The target is a barstar family protein from Actinomadura, possibly a single domain of it. The site is mostly helical, with flanking loops, and combines arginines, an acidic stretch and a hydrophobic patch.

Target sequence: MTTPPHWLTLTSDPVRAAVDGHACRTRAAFFREAARALAFPDYFGHNWDAFLDCLRDLDRPALTVARADELLADEDPRHLAILLGILAEWEVPTTLAAAPERMPVLRTRLAAALP

Starting antibody Fv: VH: QVQLQESGAELVRPGASVKLSCKASGYTFTKYEMNWVKQRPGQGLEWIGNINPKYGDTNYNQKFKDKATLTVDKSSNTAYIQLSSPTSEDSAVYYCTRLGVYDSYWGQGTTLTVSA VL: DIQLTQSPALMSASPGEKVTMTCSASSSSRYLYWYQQKPRSSPKPWIYLISNLASGVPARFSGSGSGTSYSLTISSMEAEDAATYYCQQLGYDPITFGGGTKLELK

Computed backbone of the complex, before any changes:
Amino acid sequence: MTTPPHWLTLTSDPVRAAVDGHACRTRAAFFREAARALAFPDYFGHNWDAFLDCLRDLDRPALTVARADELLADEDPRHLAILLGILAEWEVPTTLAAAPERMPVLRTRLAAALP
Amino acid sequence: QVQLQESGAELVRPGASVKLSCKASGYTFTKYEMNWVKQRPGQGLEWIGNINPKYGDTNYNQKFKDKATLTVDKSSNTAYIQLSSPTSEDSAVYYCTRLGVYDSYWGQGTTLTVSA
Amino acid sequence: DIQLTQSPALMSASPGEKVTMTCSASSSSRYLYWYQQKPRSSPKPWIYLISNLASGVPARFSGSGSGTSYSLTISSMEAEDAATYYCQQLGYDPITFGGGTKLELK
Repeated sequence: MTTPPHWLTLTSDPVRAAVDGHACRTRAAFFREAARALAFPDYFGHNWDAFLDCLRDLDRPALTVARADELLADEDPRHLAILLGILAEWEVPTTLAAAPERMPVLRTRLAAALP
Repeated sequence: QVQLQESGAELVRPGASVKLSCKASGYTFTKYEMNWVKQRPGQGLEWIGNINPKYGDTNYNQKFKDKATLTVDKSSNTAYIQLSSPTSEDSAVYYCTRLGVYDSYWGQGTTLTVSA
Repeated sequence: DIQLTQSPALMSASPGEKVTMTCSASSSSRYLYWYQQKPRSSPKPWIYLISNLASGVPARFSGSGSGTSYSLTISSMEAEDAATYYCQQLGYDPITFGGGTKLELK
């Protein structure tokens, strides 16, 4: 991927992140961390349908992920594609941070997951 | 080429546990979920569940949670479905399949016949 | 769970006729797919992400969707199009399929 879409920012600079990709290598972990960070209601069902519904109800949500090269890295690539598709559809401002030496891994995964 | 080669047709008696296999080639086996789909004669397709081959965690359609057990052998790039206490309702073609956002790959299907 | 309801369950069409079949979802999904299946064969990927034709699919096929209603259309029926078509959603667990539409040559 040479140019990220307008809603997506990639950086190797330090960030104040809502979630840490290292803590979000699986869907289950991501849903727990995202629910905490975005203050999802207690009835959040911890699946993509519920994630979309909760995200849609927020006022101007934004997402910043540290160590984004590890985000959903233990899941089938379709799950990162689904997450990015949700964020793209609603144009949620998203920052994905990774160390310079990990940025190629992140870019390769994003190229496979973005439309 | 991604290929999913399933085991041959099976004929079993009711109650005799059976295990079907799906050997994957042409891609990194541990990177993608393996799915199983049931199709009874003249019926539609039903998703049974999937397995993450890296860690062995499974996700089941609730209808099949007490019927099917999904496992993998990473050393042979092979996925398995075991059916407990088969009945005539379990007579079907079973497909292994890799289901992605942009592409899917299907085995040739294994016919299971459960006869009294 | 997202339920997919296909209609009609069975239809027939003469060569040259326009064919439209539908898949109704209990919730909208961008991850909506169509498969073609002929007897004694595995399902073949036919349309992905609502409207994109899989490799090798003739241009007479198209897919569309709005809200929770999705359609597969054949602009001009050909004999080789006689098959069963299944819709499927992938974005949400459990993965689900529609009940199928069997299209026969009249």

All structures and outcomes here come from computation, and none has been measured. Numbering is sequential along each chain. HC and LC mark the antibody's heavy and light chains, and residues without either label belong to the target. Each design is built on, and compared with, the incumbent, meaning the best one so far.

The first design is LC Leu90Tyr/Tyr92Phe, both in CDR-L3. The leucine packs against Arg78 and makes a backbone hydrogen bond with it, while the tyrosine rests on Trp48 and Asp49. The modelled interface deteriorates sharply. Both new residues keep those contacts, so the cause is unclear. Extra bulk beside Arg78 and the missing hydroxyl at LC 92 are both candidates.

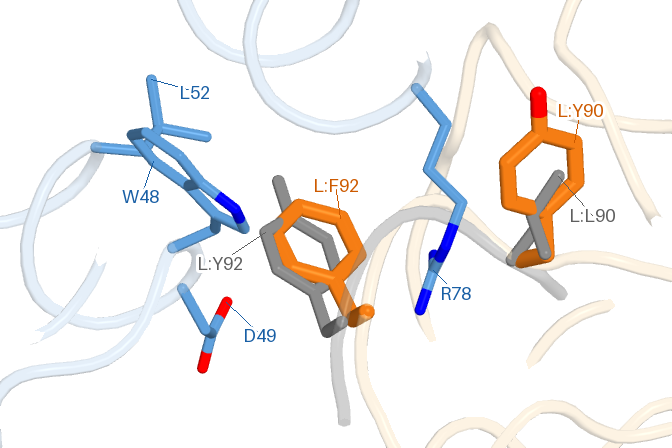
LC Leu90Tyr/Tyr92Phe with Trp48, Asp49, Leu52 and Arg78, showing old side chains in gray, new ones in orange and target residues in blue. Throughout, dashed lines are the polar contacts of just the one model drawn; the description keeps to bonds found in a majority of the models.

HC Asp57Asn/Tyr102Lys replaces a CDR-H2 aspartate that has no stable contact and a CDR-H3 tyrosine that grazes the target's tail, Ala112 to Pro115. The pair is predicted to be beneficial and becomes the incumbent. HC Lys102 hydrogen-bonds to the Ala111 backbone and packs on Ala112, HC Asn57 brushes Arg27, and LC Tyr31 moves from Ile82 to Ala81. Lysine plausibly suits the exposed carbonyls at a helix end, but either change could be responsible.

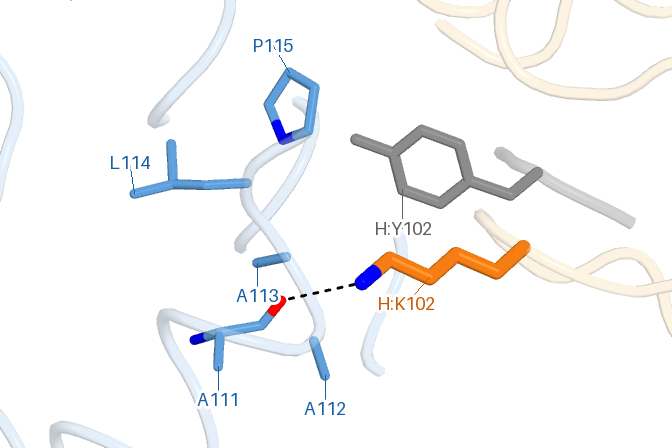
HC Tyr102Lys beside the target stretch from Ala111 to Pro115.

HC Lys102Asn changes that same lysine, with its contacts to Ala111 and Ala112. The predicted effect is neutral, so the lysine stays. Asparagine loses the hydrogen bond and only skims Ala112. That bond therefore seems dispensable, and the earlier gain may owe more to removing the tyrosine or to HC Asp57Asn.

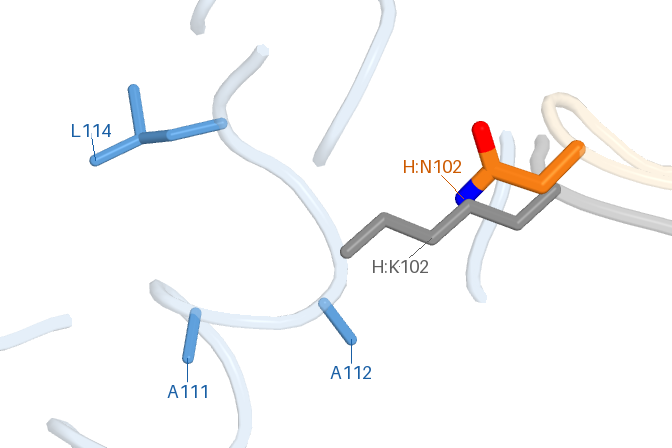
HC Lys102Asn with Ala111, Ala112 and Leu114.

In LC Arg30Tyr/Asp93Arg, the original arginine lies against Pro115 and the aspartate forms salt bridges with Arg27 and Arg78. This is expected to be a much weaker binder. No reliable pose emerges. A positive charge facing two arginines is a likely problem, although LC 30 may contribute too.

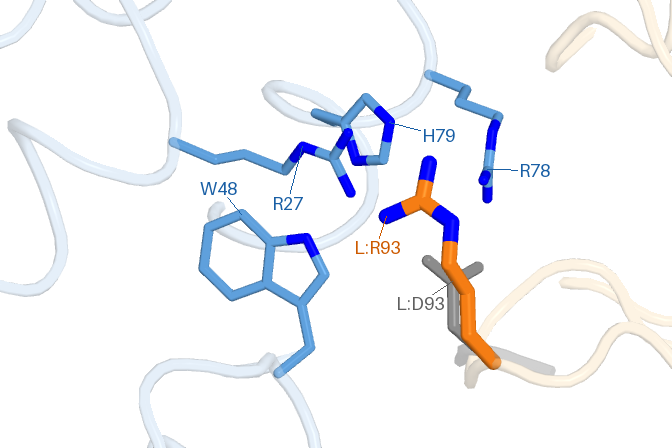
LC Asp93Arg overlaid on the incumbent's pose, with Arg27, Trp48, Arg78 and His79.

HC Glu33Trp alters a well-connected CDR-H1 residue. The glutamate pairs with Arg27 and Arg78, hydrogen-bonds to His79, and meets Asp76 through packing and a backbone hydrogen bond, while lying near the like charges of Glu75 and Asp76. The change is predicted to be strongly deleterious. The antibody has no dependable placement, probably because this spot beside the arginines loses its negative charge. The indole's bulk may add to the trouble.

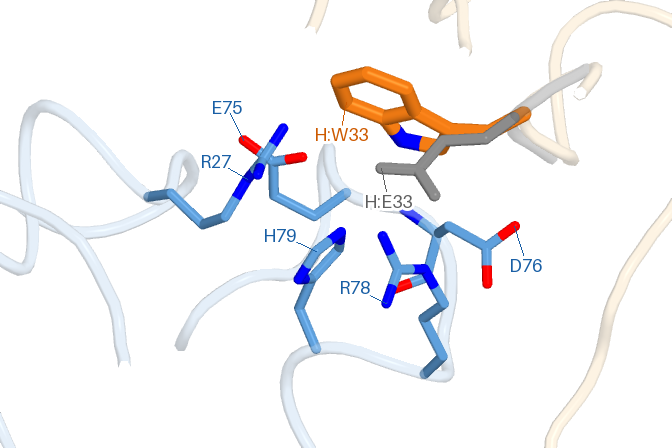
HC Glu33Trp superimposed on the incumbent's pose, among Arg27, Glu75, Asp76, Arg78 and His79.

HC Asn52Ile/Tyr55Arg involves two CDR-H2 residues that hold Asp74. The asparagine hydrogen-bonds to its backbone, and the tyrosine both packs and hydrogen-bonds against it. Together the changes are expected to hurt. HC Arg55 gains a salt bridge to Asp74, but HC Ile52 only grazes the loop, the pose shifts, and HC Lys102 loses its contacts. Isoleucine's side chain cannot hydrogen-bond, which may cost more than the new ion pair returns.

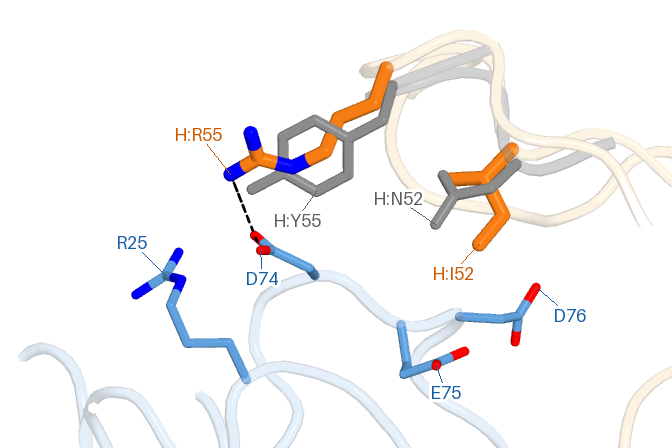
HC Asn52Ile/Tyr55Arg with Arg25, Asp74, Glu75 and Asp76, the earlier binder overlaid on the new pose.

LC Tyr31Phe removes the hydroxyl from a CDR-L1 ring that packs on Ala81 and hydrogen-bonds to its backbone. The modelled interface improves, and this becomes the incumbent. The phenylalanine covers both Ala81 and Ile82, LC Arg30 packs against Gly85, and HC Lys102 now bonds to the Leu114 backbone. A fully nonpolar ring probably settles better on this hydrophobic helix face.

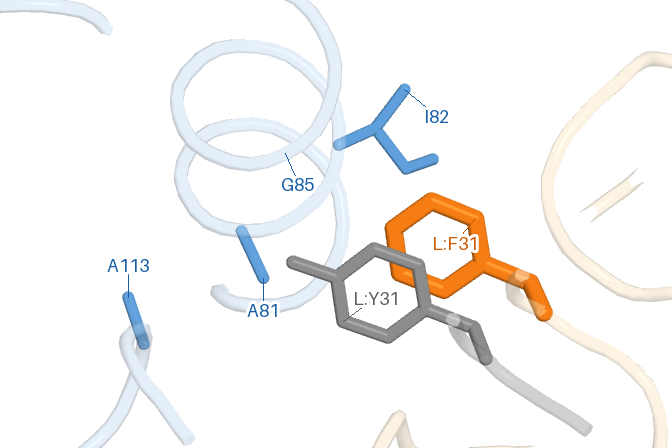
LC Tyr31Phe with Ala81, Ile82, Gly85 and Ala113.

Next is LC Arg30Asn/Leu90Trp. Here the arginine packs on Gly85 and hydrogen-bonds to its backbone, and the leucine still sits against Arg78. The pair is expected to hurt badly. The pose becomes too uncertain to assign contacts. As with the earlier tyrosine, a large ring at LC 90 may crowd Arg78, but losing LC Arg30 could matter as much.

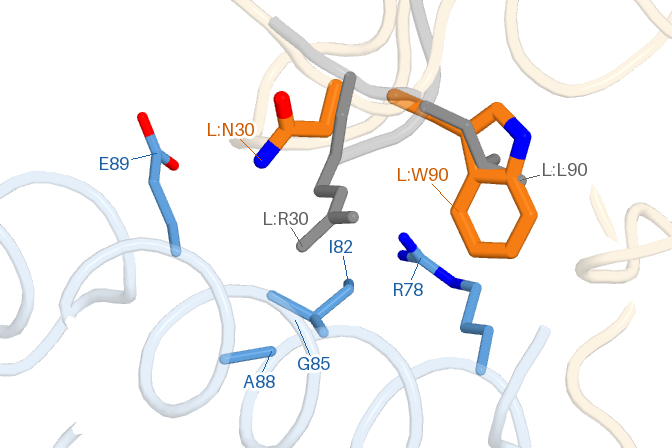
LC Arg30Asn/Leu90Trp placed on the incumbent's pose, with Arg78, Ile82, Gly85, Ala88 and Glu89.

HC Val101Leu lengthens a CDR-H3 side chain that packs against Arg78 and Ala81. It is predicted to be neutral, and valine is retained. Leucine keeps Ala81 and trades Arg78 for Ala113, apparently an even exchange of nonpolar packing.

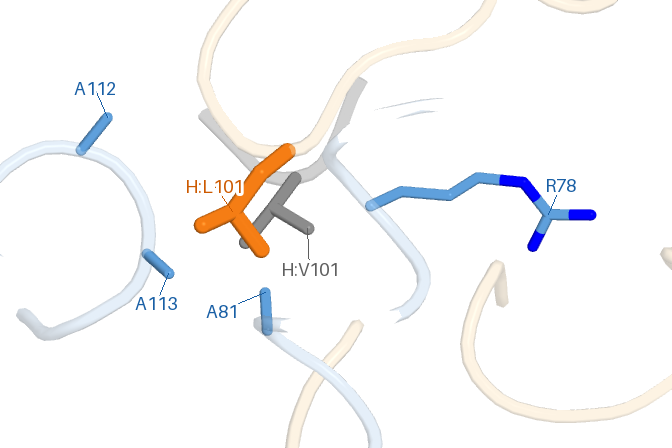
HC Val101Leu with Arg78, Ala81, Ala112 and Ala113.

HC Glu33Ser puts a small, uncharged polar residue where glutamate engages Arg27, Arg78, Asp76 and His79. A far weaker binder is expected. Again the model finds no convincing pose. Serine is too small to crowd anything, so the missing carboxylate is the likelier explanation.

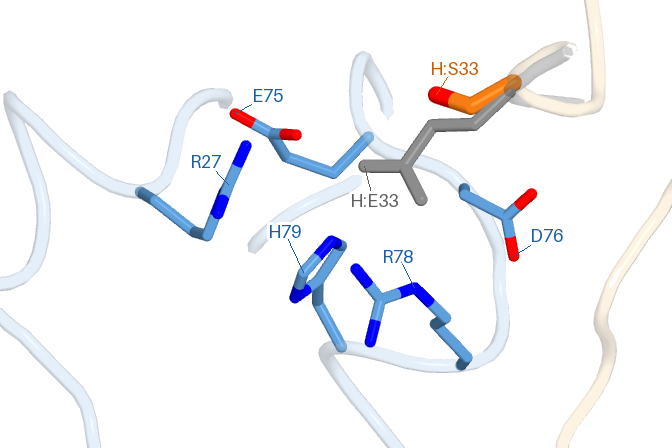
HC Glu33Ser overlaid on the incumbent's pose, with Arg27, Glu75, Asp76, Arg78 and His79.

HC Glu33Asn/LC Tyr92Phe swaps that glutamate for an amide and takes the hydroxyl off the ring lying on Trp48 and Asp49. The modelled interface deteriorates severely. No binding mode can be trusted. This fits a need for charge at HC 33, though the LC change also appeared in the first design and cannot be cleared.

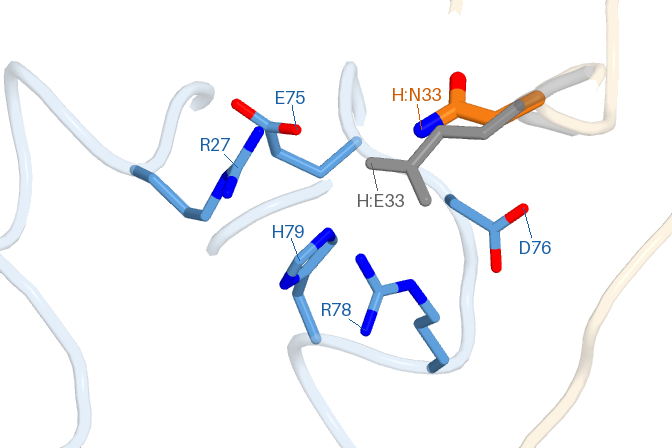
HC Glu33Asn set on the incumbent's pose, near Arg27, Glu75, Asp76, Arg78 and His79.

HC Tyr55Asn/LC Leu32Met replaces the tyrosine that packs and hydrogen-bonds on Asp74, along with a CDR-L1 leucine that has no lasting target contact. The combination is expected to help and is carried forward as the incumbent. HC Asn55 touches Thr26 and Asp74 only lightly, LC Met32 makes no steady contact, and LC Arg30 stops packing on Gly85. The contacts do not explain the gain, but the ring at HC 55 appears unnecessary.

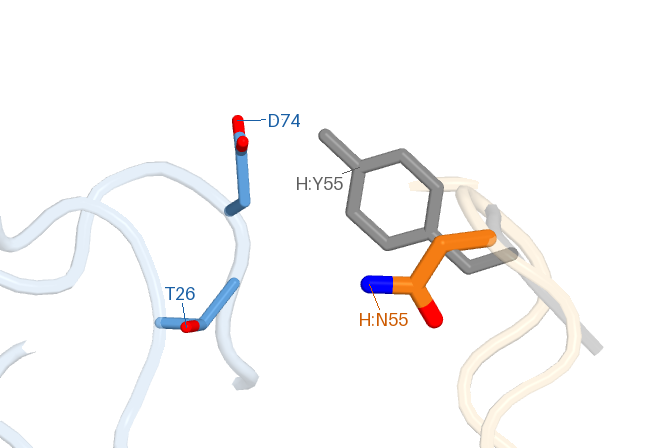
HC Tyr55Asn with Thr26 and Asp74.

HC Glu33Asp shortens the acid that bridges Arg27 and Arg78 by one carbon. The modelled interface is essentially unchanged, so glutamate remains. Aspartate keeps the Asp76 contacts but loses both salt bridges and the His79 hydrogen bond. Given the results for tryptophan, serine and asparagine, negative charge near the arginines seems to matter more than direct pairing.

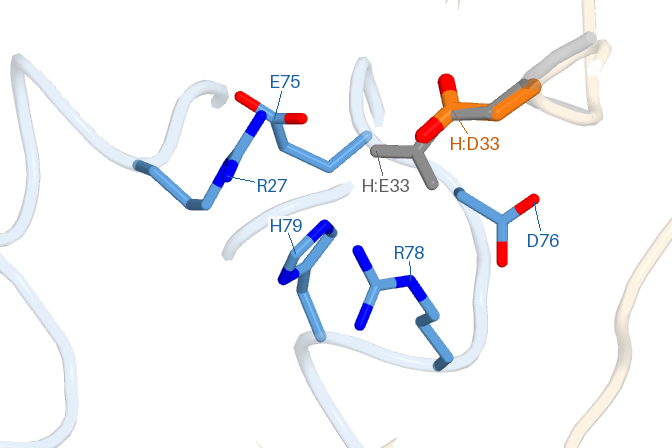
HC Glu33Asp with Arg27, Glu75, Asp76, Arg78 and His79.

HC Lys31Leu/LC Tyr92Ile changes a lysine at the fringe of Glu75, Asp76 and Pro77, plus the tyrosine on Trp48 and Asp49. The pair is predicted to be deleterious. Both replacements keep the same neighbours, so the contacts say little. Losing a positive charge near the acidic loop could be responsible, as could losing an aromatic partner for Trp48.

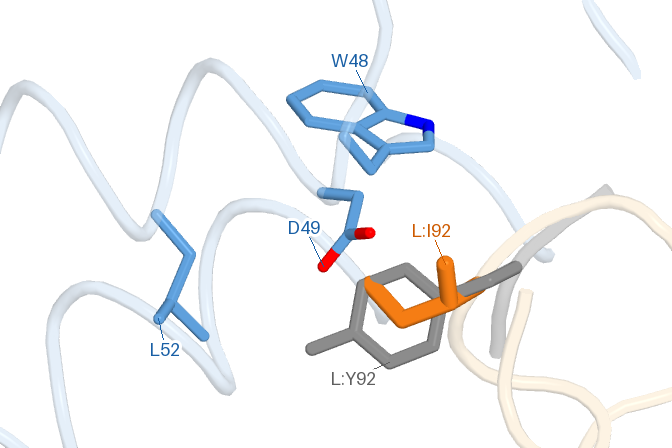
LC Tyr92Ile with Trp48, Asp49 and Leu52.

LC Gly91Ala adds a methyl to a CDR-L3 residue in faint contact with Trp48 and Ile82. The prediction is neutral, and glycine is kept. Alanine's contacts are just as faint, suggesting room for a methyl but little to gain from it.

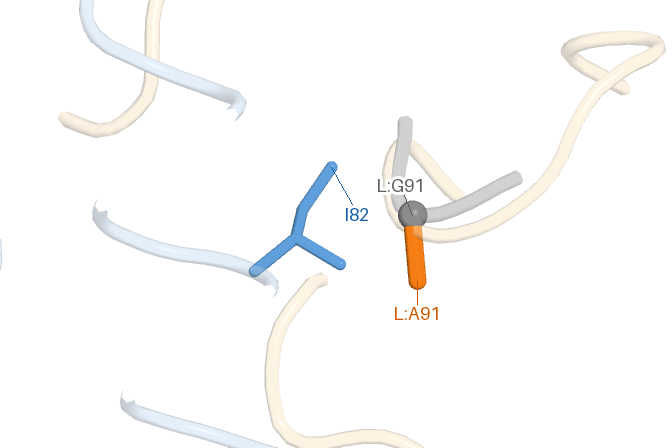
LC Gly91Ala beside Ile82.

HC Val101Gly/LC Arg30Tyr replaces the valine on Arg78 and Ala81 and the arginine on Pro115. This design is expected to be a much weaker binder. LC Tyr30 packs on Gly85 and Glu89, but HC Gly101 has no stable contact, HC Lys102 loses its bond to Leu114, and LC Asp93 loses its salt bridge to Arg78. Removing the valine may loosen the packing around Arg78, though neither change is tested alone.

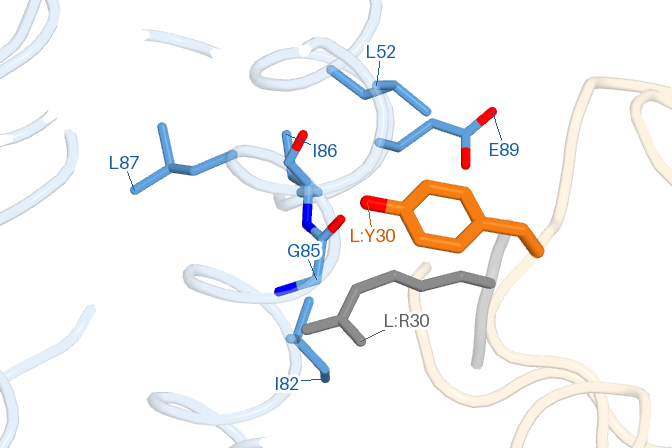
LC Arg30Tyr with Leu52, Ile82, Gly85, Ile86, Leu87 and Glu89, the earlier binder overlaid on the new pose.

The best design overall carries HC Tyr55Asn/Asp57Asn/Tyr102Lys and LC Tyr31Phe/Leu32Met. It is expected to be a much stronger binder than the start, and its interface is modelled with confidence.

Final sequence: VH: QVQLQESGAELVRPGASVKLSCKASGYTFTKYEMNWVKQRPGQGLEWIGNINPKNGNTNYNQKFKDKATLTVDKSSNTAYIQLSSPTSEDSAVYYCTRLGVKDSYWGQGTTLTVSA VL: DIQLTQSPALMSASPGEKVTMTCSASSSSRFMYWYQQKPRSSPKPWIYLISNLASGVPARFSGSGSGTSYSLTISSMEAEDAATYYCQQLGYDPITFGGGTKLELK

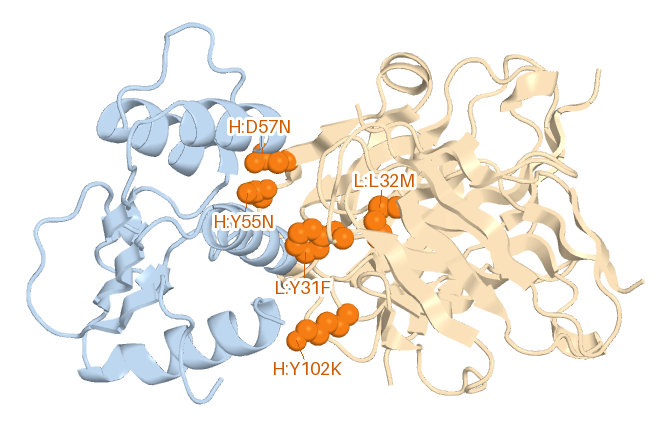
The final complex, with the target in pale blue, the antibody in pale orange and side chains that differ from the start as orange spheres.

The predictions favor an interface built around the target's Arg27 and Arg78, with an acid at HC 33 (Glu or Asp) and Asp at LC 93. They favor nonpolar cover for the adjoining helix face, with Phe at LC 31 on Ala81 and Ile82, and Val or Leu at HC 101. The best design also keeps LC Leu90 against Arg78, LC Tyr92 on Trp48 and Asp49, and HC Asn52 and HC Lys54 at Asp74. HC 102 accepts Lys or Asn, and LC 91 accepts Gly or Ala.

The clearest thing to avoid is an uncharged residue at HC 33. The predictions also disfavor designs with Arg at LC 93, large rings at LC 90, Gly at HC 101, or replacements for HC Asn52, LC Arg30 or LC Tyr92, although those cautions all rest on paired changes.